# Substitutions in a minibinder against a Campylobacter plasmid stabilization protein

The target was a plasmid stabilization system protein from Campylobacter. Its binding site spanned several strands, the neighboring loops and part of a helix, and mixed nonpolar side chains with charged ones.

Target sequence: MKIVESDKFKKELNNILAFIAKDSVSAKNYFSKSLKDAILCIDNMPYKFRKSTLFNDENIRDFIFKKYVIPYYIDSKNNKILLITIYKNNLVK

Starting minibinder, 67 residues: QSANLLSPEENARFIRFMKLMIRAQDPEVEPEVEAELEAEFGMSFEEMKKEMRRLLDLMMEKMAQQQ

This is the structural model for those sequences.
Amino acid sequence: MKIVESDKFKKELNNILAFIAKDSVSAKNYFSKSLKDAILCIDNMPYKFRKSTLFNDENIRDFIFKKYVIPYYIDSKNNKILLITIYKNNLVK
Amino acid sequence: QSANLLSPEENARFIRFMKLMIRAQDPEVEPEVEAELEAEFGMSFEEMKKEMRRLLDLMMEKMAQQQ
């Protein structure tokens, strides 16, 4: 399936990266690369991850990366996965 | 669970908008999707995107209140 990044996801990720870069550009680069690599796991088994806490829909799942949550939508008809947003979840350890 | 962050109508509308946005990524399909969006909701793509942002912000706000 093809992964599609929404405008909201891109904006929120850029805000996170800018915040990290204030401390260390190297840490920002590592976070960005690690996230891109981790997102590829969604394509392999898109229903593996838990149903999203934001929605009541079996086709919307939450991907956890470090302290961040990435809700995504699985559109099997169009063979696409849409990354909806990214946010920090203080309950994730 | 946080399944009640949006009303059922708001939730269904957000999911419908996501389906339309995915289809509109194909330039050959985009005019058809624009027509569907206008006919079904009376909205432009820009208005749809603004409403999606508003609904996401509302969900984030409600989720933070639940802690």

Every structure and every verdict on binding below came from computation, with nothing measured by experiment. The binder met the target mainly through helices 1 and 3. Each mutant was built on the best design so far, called the incumbent, and compared with it.

## Met18Glu

Binder Met18, in helix 1, rested against target Ile60, Tyr73, Leu82 and Ile84. The predicted effect of Met18Glu on binding was a severe impairment. The mutant could not be placed reliably on the target, plausibly because burying a carboxylate in this nonpolar patch cost too much lost hydration.

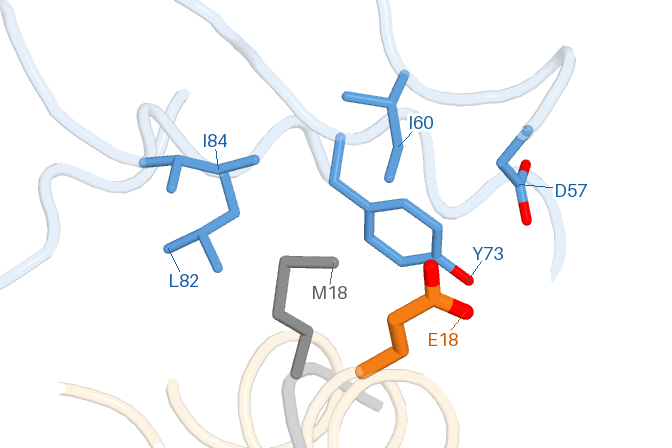
Met18Glu laid onto the earlier pose, with the old side chain gray, the new one orange, and target Asp57, Ile60, Tyr73, Leu82 and Ile84 blue. Here and below, any dashes link polar atoms that lie close in one sampled model; the description keeps to bonds found in a majority of the models.

## Lys19Phe

Next along helix 1, Lys19 lay against target Tyr73. With Lys19Phe, the computed affinity fell sharply, and no dependable binding mode emerged. Aromatic rings often pair well, but this position may have needed a flexible, positive side chain, with target Asp75 nearby.

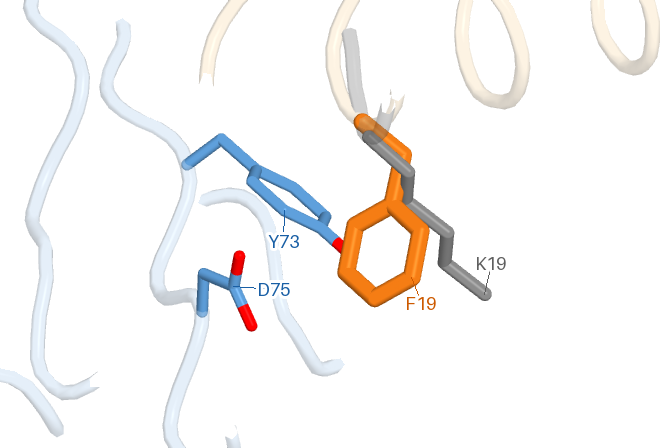
Lys19Phe beside target Tyr73 and Asp75.

## Leu5Arg

Leu5, in the binder's N-terminal loop, touched target Leu54. When Leu5Arg was applied, the modelled interaction weakened greatly. The complex was too uncertain to read, though a charged group was presumably a poor neighbor for the target leucine.

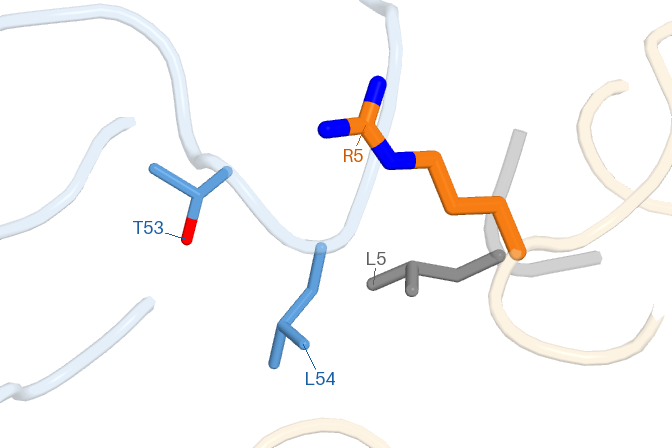
Leu5Arg near target Thr53 and Leu54.

## Leu56Trp

Binder Leu56, in helix 3, sat against target Lys8 and Ile84. For the Leu56Trp mutant, binding was expected to be far weaker than the incumbent's. No clear arrangement of the chains was found, perhaps because the indole was too large for the space. The starting design remained the incumbent.

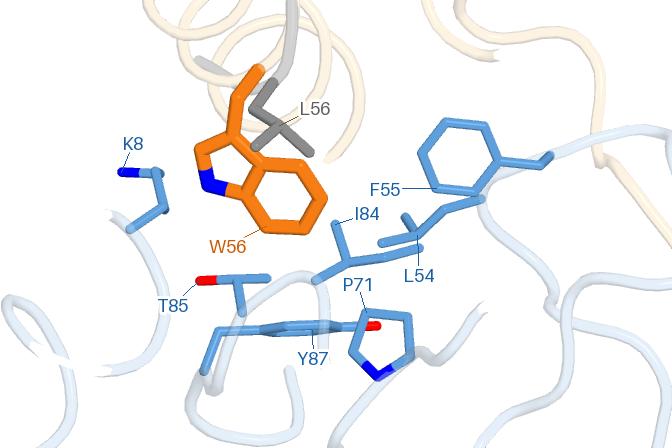
Leu56Trp among target residues including Lys8, Phe55, Ile84 and Tyr87.

## Gln25Asp

Gln25, at the end of binder helix 1, contacted target Val4. Gln25Asp made the design a tighter binder in the prediction, and it became the incumbent.

Asp25 kept the Val4 contact and formed salt bridges with target Lys2 and Lys80. Elsewhere, binder Ile22 gained a backbone hydrogen bond to target Lys80, binder Leu56 reached target Thr85, and binder Ile15 lost target Ile60. Pairing a negative charge with the lysines was the likeliest source of the gain.

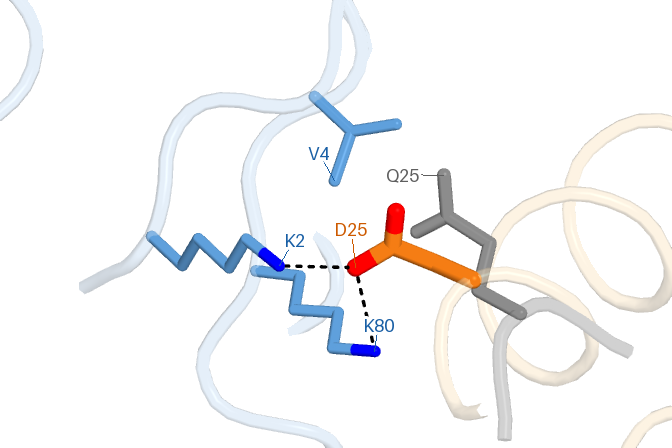
Gln25Asp with target Lys2, Val4 and Lys80.

## Asp25Ala/Asp26Glu/Lys49Glu

Binder Asp25 bridged those lysines, Asp26 in the following loop grazed target Lys80, and Lys49 in helix 3 paired with target Asp7. With all three substitutions present, the binder's hold was predicted to loosen drastically, and no trustworthy structure resulted. Alanine could not form salt bridges, and Glu49 may have repelled Asp7, but the effects could not be separated.

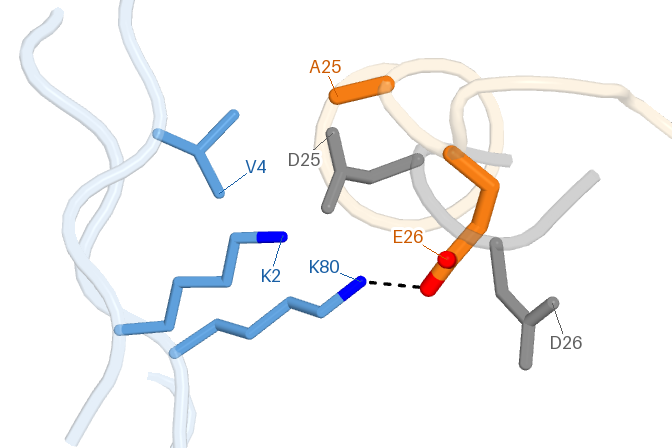
Asp25Ala and Asp26Glu near target Lys2, Val4 and Lys80.

## Met18Ala

In helix 1, Met18 still covered target Ile60, Tyr73, Leu82 and Ile84. For predicted binding, Met18Ala was a probable wash, and it was not kept.

Ala18 touched only Tyr73, while binder Ile15 regained target Ile60 and binder Arg53 settled against target Lys8. These contacts may have offset the lost packing. Methionine thus seemed dispensable, suggesting that glutamate's problem had been its charge.

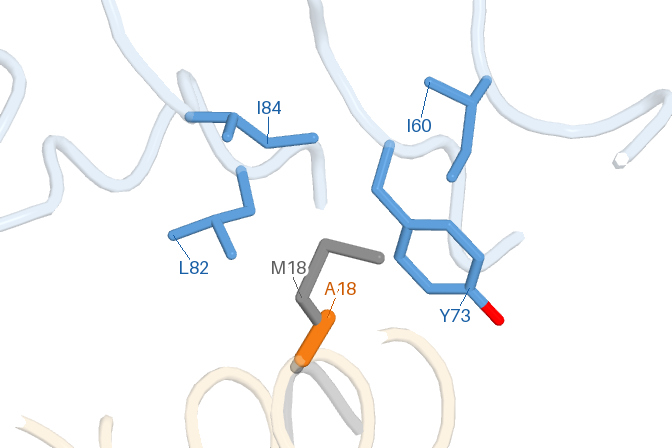
Met18Ala facing target Ile60, Tyr73, Leu82 and Ile84.

## Met18Trp

The same methionine, over the same nonpolar patch, was next replaced by tryptophan. With Met18Trp, the modelled affinity dropped steeply, and the binder's placement became uncertain. Taken with alanine and glutamate, this suggested a site that tolerated spare room but neither extra bulk nor a negative charge.

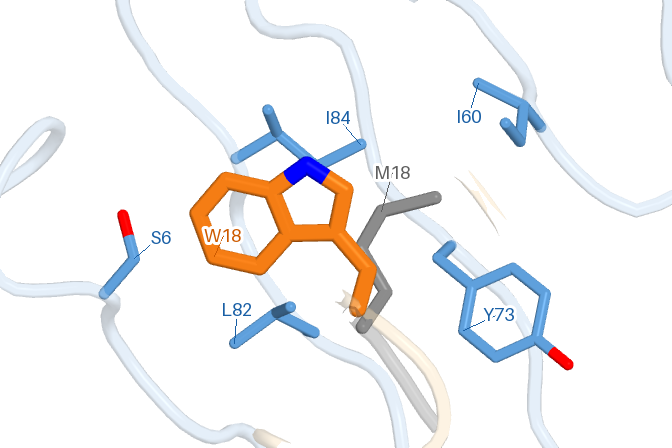
Met18Trp with target Ser6, Ile60, Tyr73, Leu82 and Ile84.

## Asn11Leu/Asp26His/Leu56Lys

Binder Asn11 in helix 1 brushed target Phe55, and loop residue Asp26 brushed target Lys80. Leu56 in helix 3 lay on target Lys8, Ile84 and Thr85. When these substitutions were applied, the computed interaction weakened severely, leaving no reliable contacts to inspect. Lys56 was a reasonable but unproven suspect, since it put a positive charge beside Lys8 and the nonpolar Ile84.

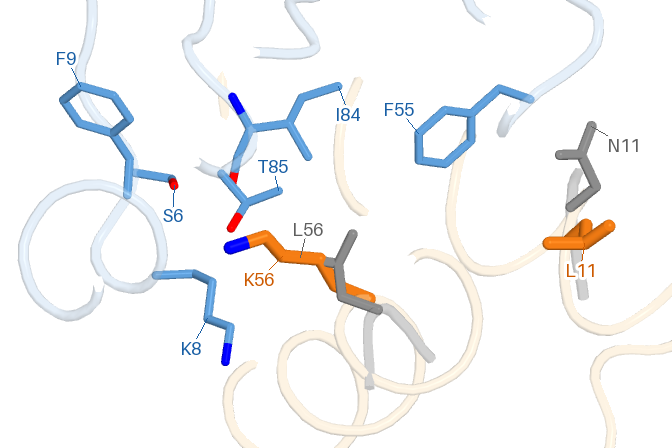
Leu56Lys and Asn11Leu laid onto the earlier pose, with target residues including Lys8, Phe55, Ile84 and Thr85.

## Asp25His/Met59Gln/Met63Ser

Binder Asp25 paired with target Lys2 and Lys80. In helix 3, Met59 touched target Leu54 and Phe55, and Met63 touched target Leu54 and Tyr87. This mutant was expected to bind much more weakly than the incumbent. It gave no credible complex, possibly because it removed the negative charge and made a nonpolar face polar at the same time.

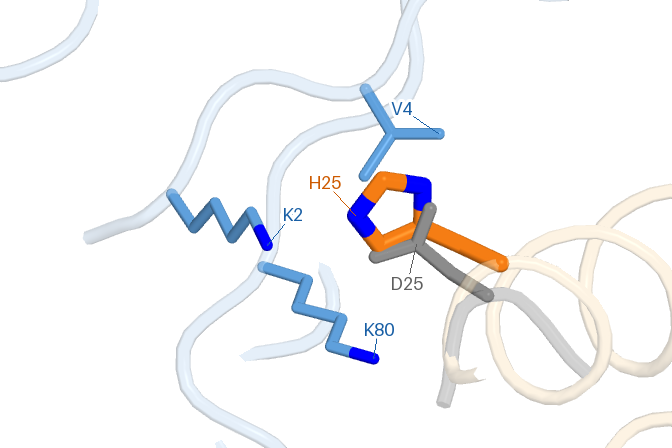
Asp25His beside target Lys2, Val4 and Lys80.

## Asp25Asn/Leu56Val/Met59Ile

These substitutions altered the salt-bridging Asp25 and two helix 3 residues: Leu56, on target Lys8, Ile84 and Thr85, and Met59, on target Leu54 and Phe55. Together they made a far looser binder in the prediction, with no well-defined position on the target. Asparagine lacks aspartate's charge, and beta-branched side chains suit helices less well, so any of the three could have contributed.

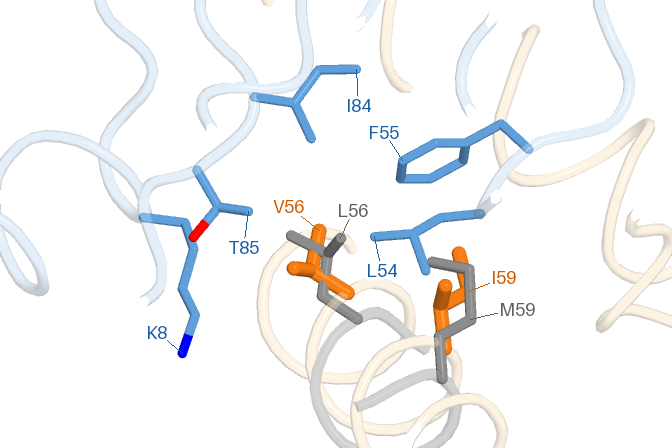
Leu56Val and Met59Ile with target Lys8, Leu54, Phe55, Ile84 and Thr85.

## Lys19Arg

Lys19 in binder helix 1 still leaned on target Tyr73. With Lys19Arg present, the predicted hold stayed about the same, and lysine was retained. Arg19 kept the packing and added a hydrogen bond to Tyr73, without evident benefit. Unlike phenylalanine, it preserved charge and flexibility, which may explain why it was tolerated.

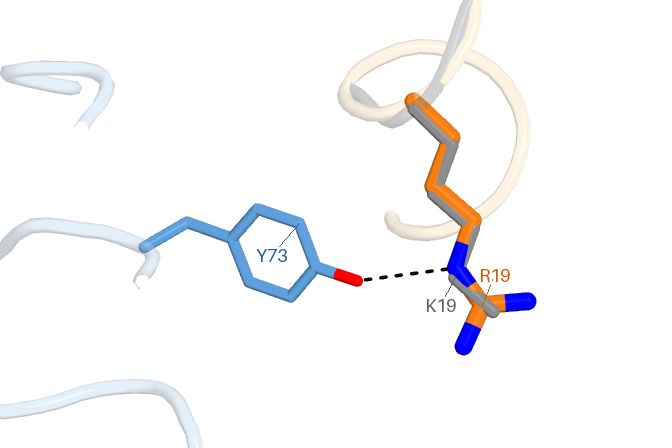
Lys19Arg next to target Tyr73.

## Arg53Asp

Arg53, in binder helix 3, made only glancing contact with target Lys8. The computed verdict on Arg53Asp was a probable improvement in binding, and it joined Gln25Asp in the incumbent.

Asp53 also just skimmed Lys8, and binder Ile15 lost its contact with target Asp57, so the contacts did not explain the gain. Charges act at a distance, however, and repulsion from Lys8 may have given way to attraction.

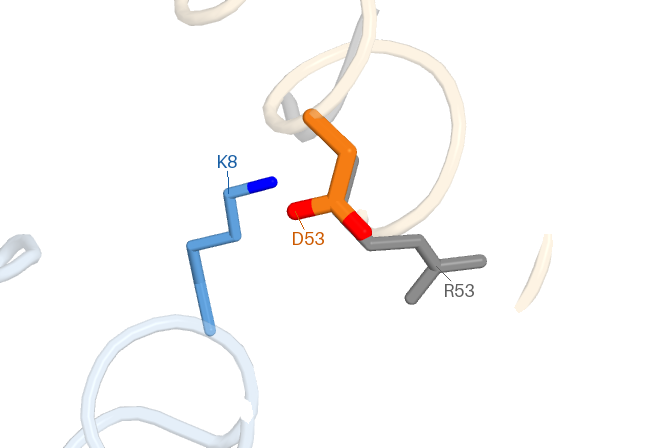
Arg53Asp near target Lys8.

## Ser2Thr

Ser2, in the binder's N-terminal loop, touched target Thr53. With Ser2Thr, the predicted affinity stayed roughly where it was, and the incumbent stood. Thr2 lay against target Asn56 instead, and binder Gln67 picked up target Leu91. These shifts at the binder's ends apparently mattered little.

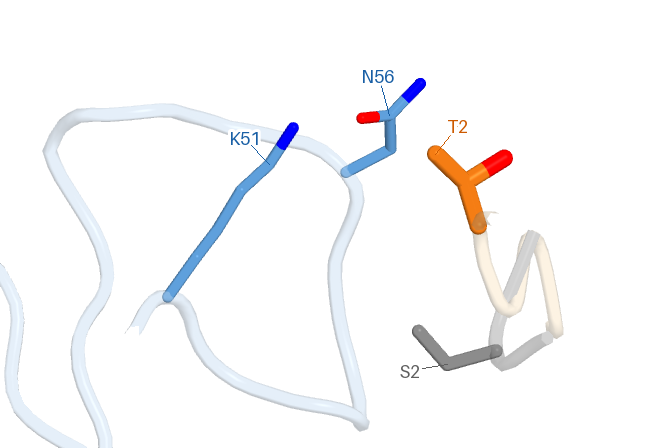
Ser2Thr, with the old binder laid onto the new pose, near target Lys51 and Asn56.

## Asn11Tyr/Lys49His/Met59Glu

Binder Asn11 in helix 1 grazed target Phe55. In helix 3, Lys49 paired with target Asp7, and Met59 covered target Leu54 and Phe55. When the substitutions were applied, modelled binding weakened.

Tyr11 packed against target Phe55 and Asp57 and hydrogen-bonded to the latter. However, His49 scarcely reached Asp7, and Glu59 kept only Phe55. Binder Leu5 and Phe14 also lost target Leu54 and Ile84, respectively. The lost salt bridge and packing seemed to outweigh whatever tyrosine added.

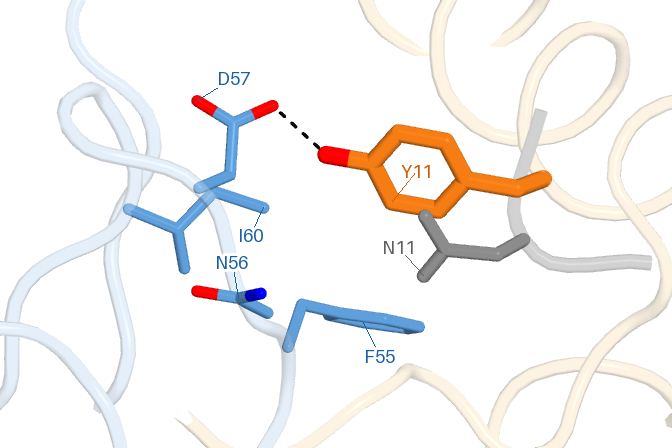
Asn11Tyr with target Phe55, Asn56, Asp57 and Ile60.

## Ile22Tyr/Met59Leu/Met60Trp

Binder Ile22 in helix 1 nestled among target Tyr73, Asp75, Asn78, Lys80 and Leu82. In helix 3, Met59 touched target Leu54 and Phe55, and Met60 touched target Leu54 and Tyr87. For this mutant, expected binding was far weaker than the incumbent's. No convincing complex formed in the model. The new rings may have crowded the interface, though no single substitution could be blamed.

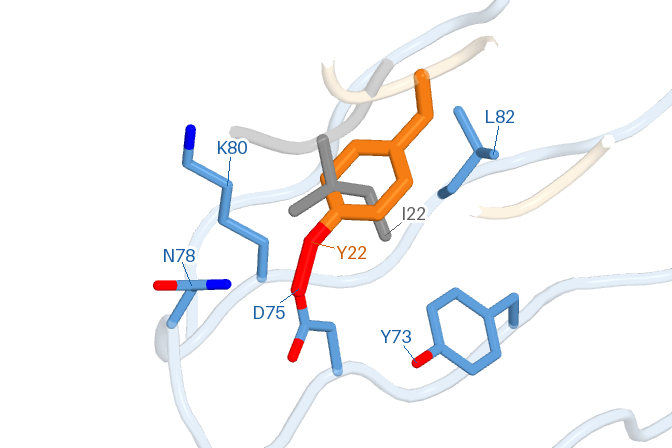
Ile22Tyr among target Tyr73, Asp75, Asn78, Lys80 and Leu82.

## Ala3Leu/Met18Ala/Leu20Phe

Binder Ala3, in the N-terminal loop, and Leu20, in helix 1, had no consistent target contact, while Met18 lay on its nonpolar patch. The combination produced a tighter predicted binder, and all three substitutions were carried forward.

Leu3 packed against target Thr53, and their backbones formed a hydrogen bond. Ala18 touched only target Tyr73, and Phe20 found no steady partner on the target. Binder Asn11 gained a hydrogen bond to the backbone of target Asn56, binder Ile15 regained target Asp57 and Ile60, and binder Leu5 left target Leu54.

Because Met18Ala alone had been neutral in an earlier incumbent, the newly anchored loop was a plausible explanation, but Ala3Leu and Leu20Phe were never tested separately.

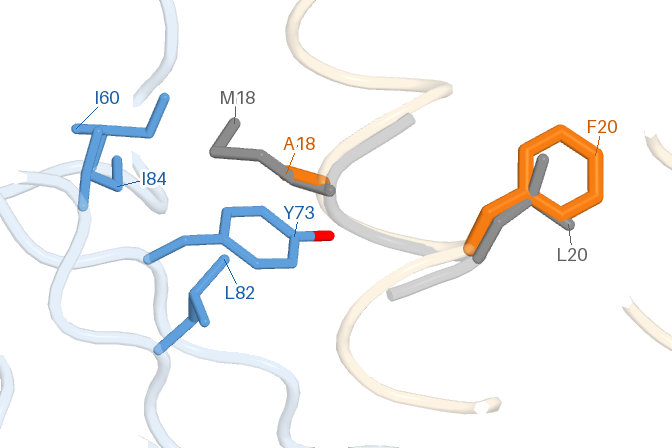
Met18Ala and Leu20Phe with target Ile60, Tyr73, Leu82 and Ile84.

## Ser2Tyr

In this incumbent, the binder's loop residue Ser2 rested on target Asn56. With Ser2Tyr present, the hold was predicted to loosen, and serine stayed.

Tyr2 spread across target Leu54, Phe55 and Asn56, and binder Ile22 reached target Ile81. Meanwhile, binder Asn11 lost its hydrogen bond to Asn56, and binder Met21 lost target Ser6 and Leu82. Accommodating the ring may have shifted helix 1 away from more useful contacts.

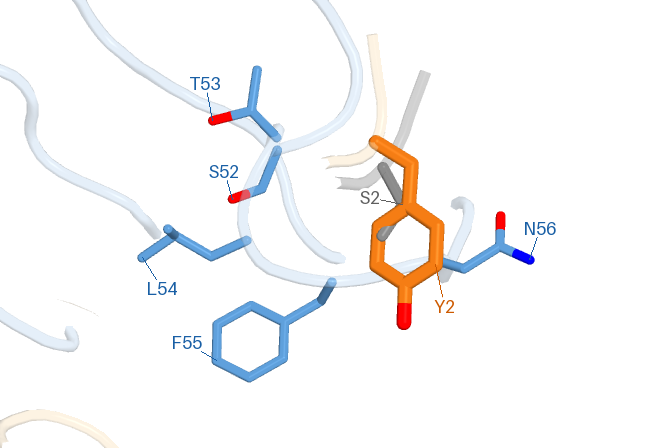
Ser2Tyr alongside target Ser52, Thr53, Leu54, Phe55 and Asn56.

## The resulting design

The best design carried Ala3Leu/Met18Ala/Leu20Phe/Gln25Asp/Arg53Asp. It was predicted to bind far better than the starting design, and its interface was modelled with confidence.

Final sequence: QSLNLLSPEENARFIRFAKFMIRADDPEVEPEVEAELEAEFGMSFEEMKKEMDRLLDLMMEKMAQQQ

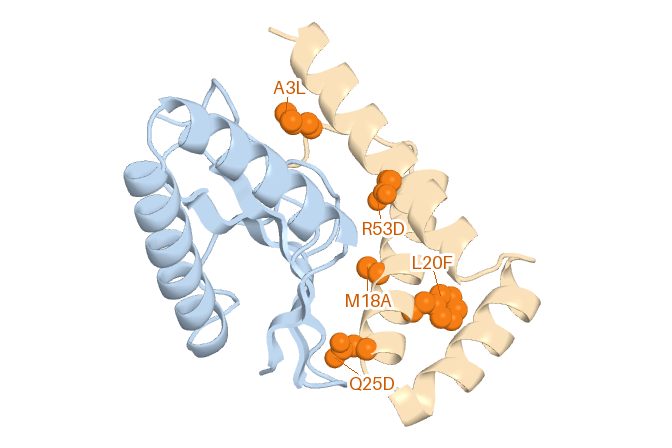
The whole final complex, with the target pale blue, the binder pale orange and the side chains that differ from the start as orange spheres.

## What this target wanted from a binder

The predictions favored a nonpolar center of well-fitted side chains. In binder helix 1, Phe14, Ile15, Met21 and Ile22 together covered target Phe55, Ile60, Tyr73, Leu82 and Ile84. Position 18 accepted alanine or methionine, and position 19 lysine or arginine. In helix 3, Leu56 lay on target Ile84 and Thr85, while Met59, Met60 and Met63 covered target Leu54, Phe55 and Tyr87.

Around that center, they favored complementary charges: binder Asp25 for target Lys2 and Lys80, binder Asp53 and Asp57 near target Lys8, and binder Lys49 for target Asp7. They also favored a design with binder Leu3 against target Thr53. The evidence for Leu3, Lys49 and the helix 3 methionines came only from combined substitutions, and binder positions 14, 15, 21 and 57 were never varied.

The predictions disfavored glutamate at binder position 18, arginine at 5, tryptophan at 18 or 56, phenylalanine at 19 and tyrosine at 2, along with every combination that removed Asp25. More broadly, they argued against putting charge on nonpolar patches, and against adding bulk that gained local contacts at the expense of the fit elsewhere.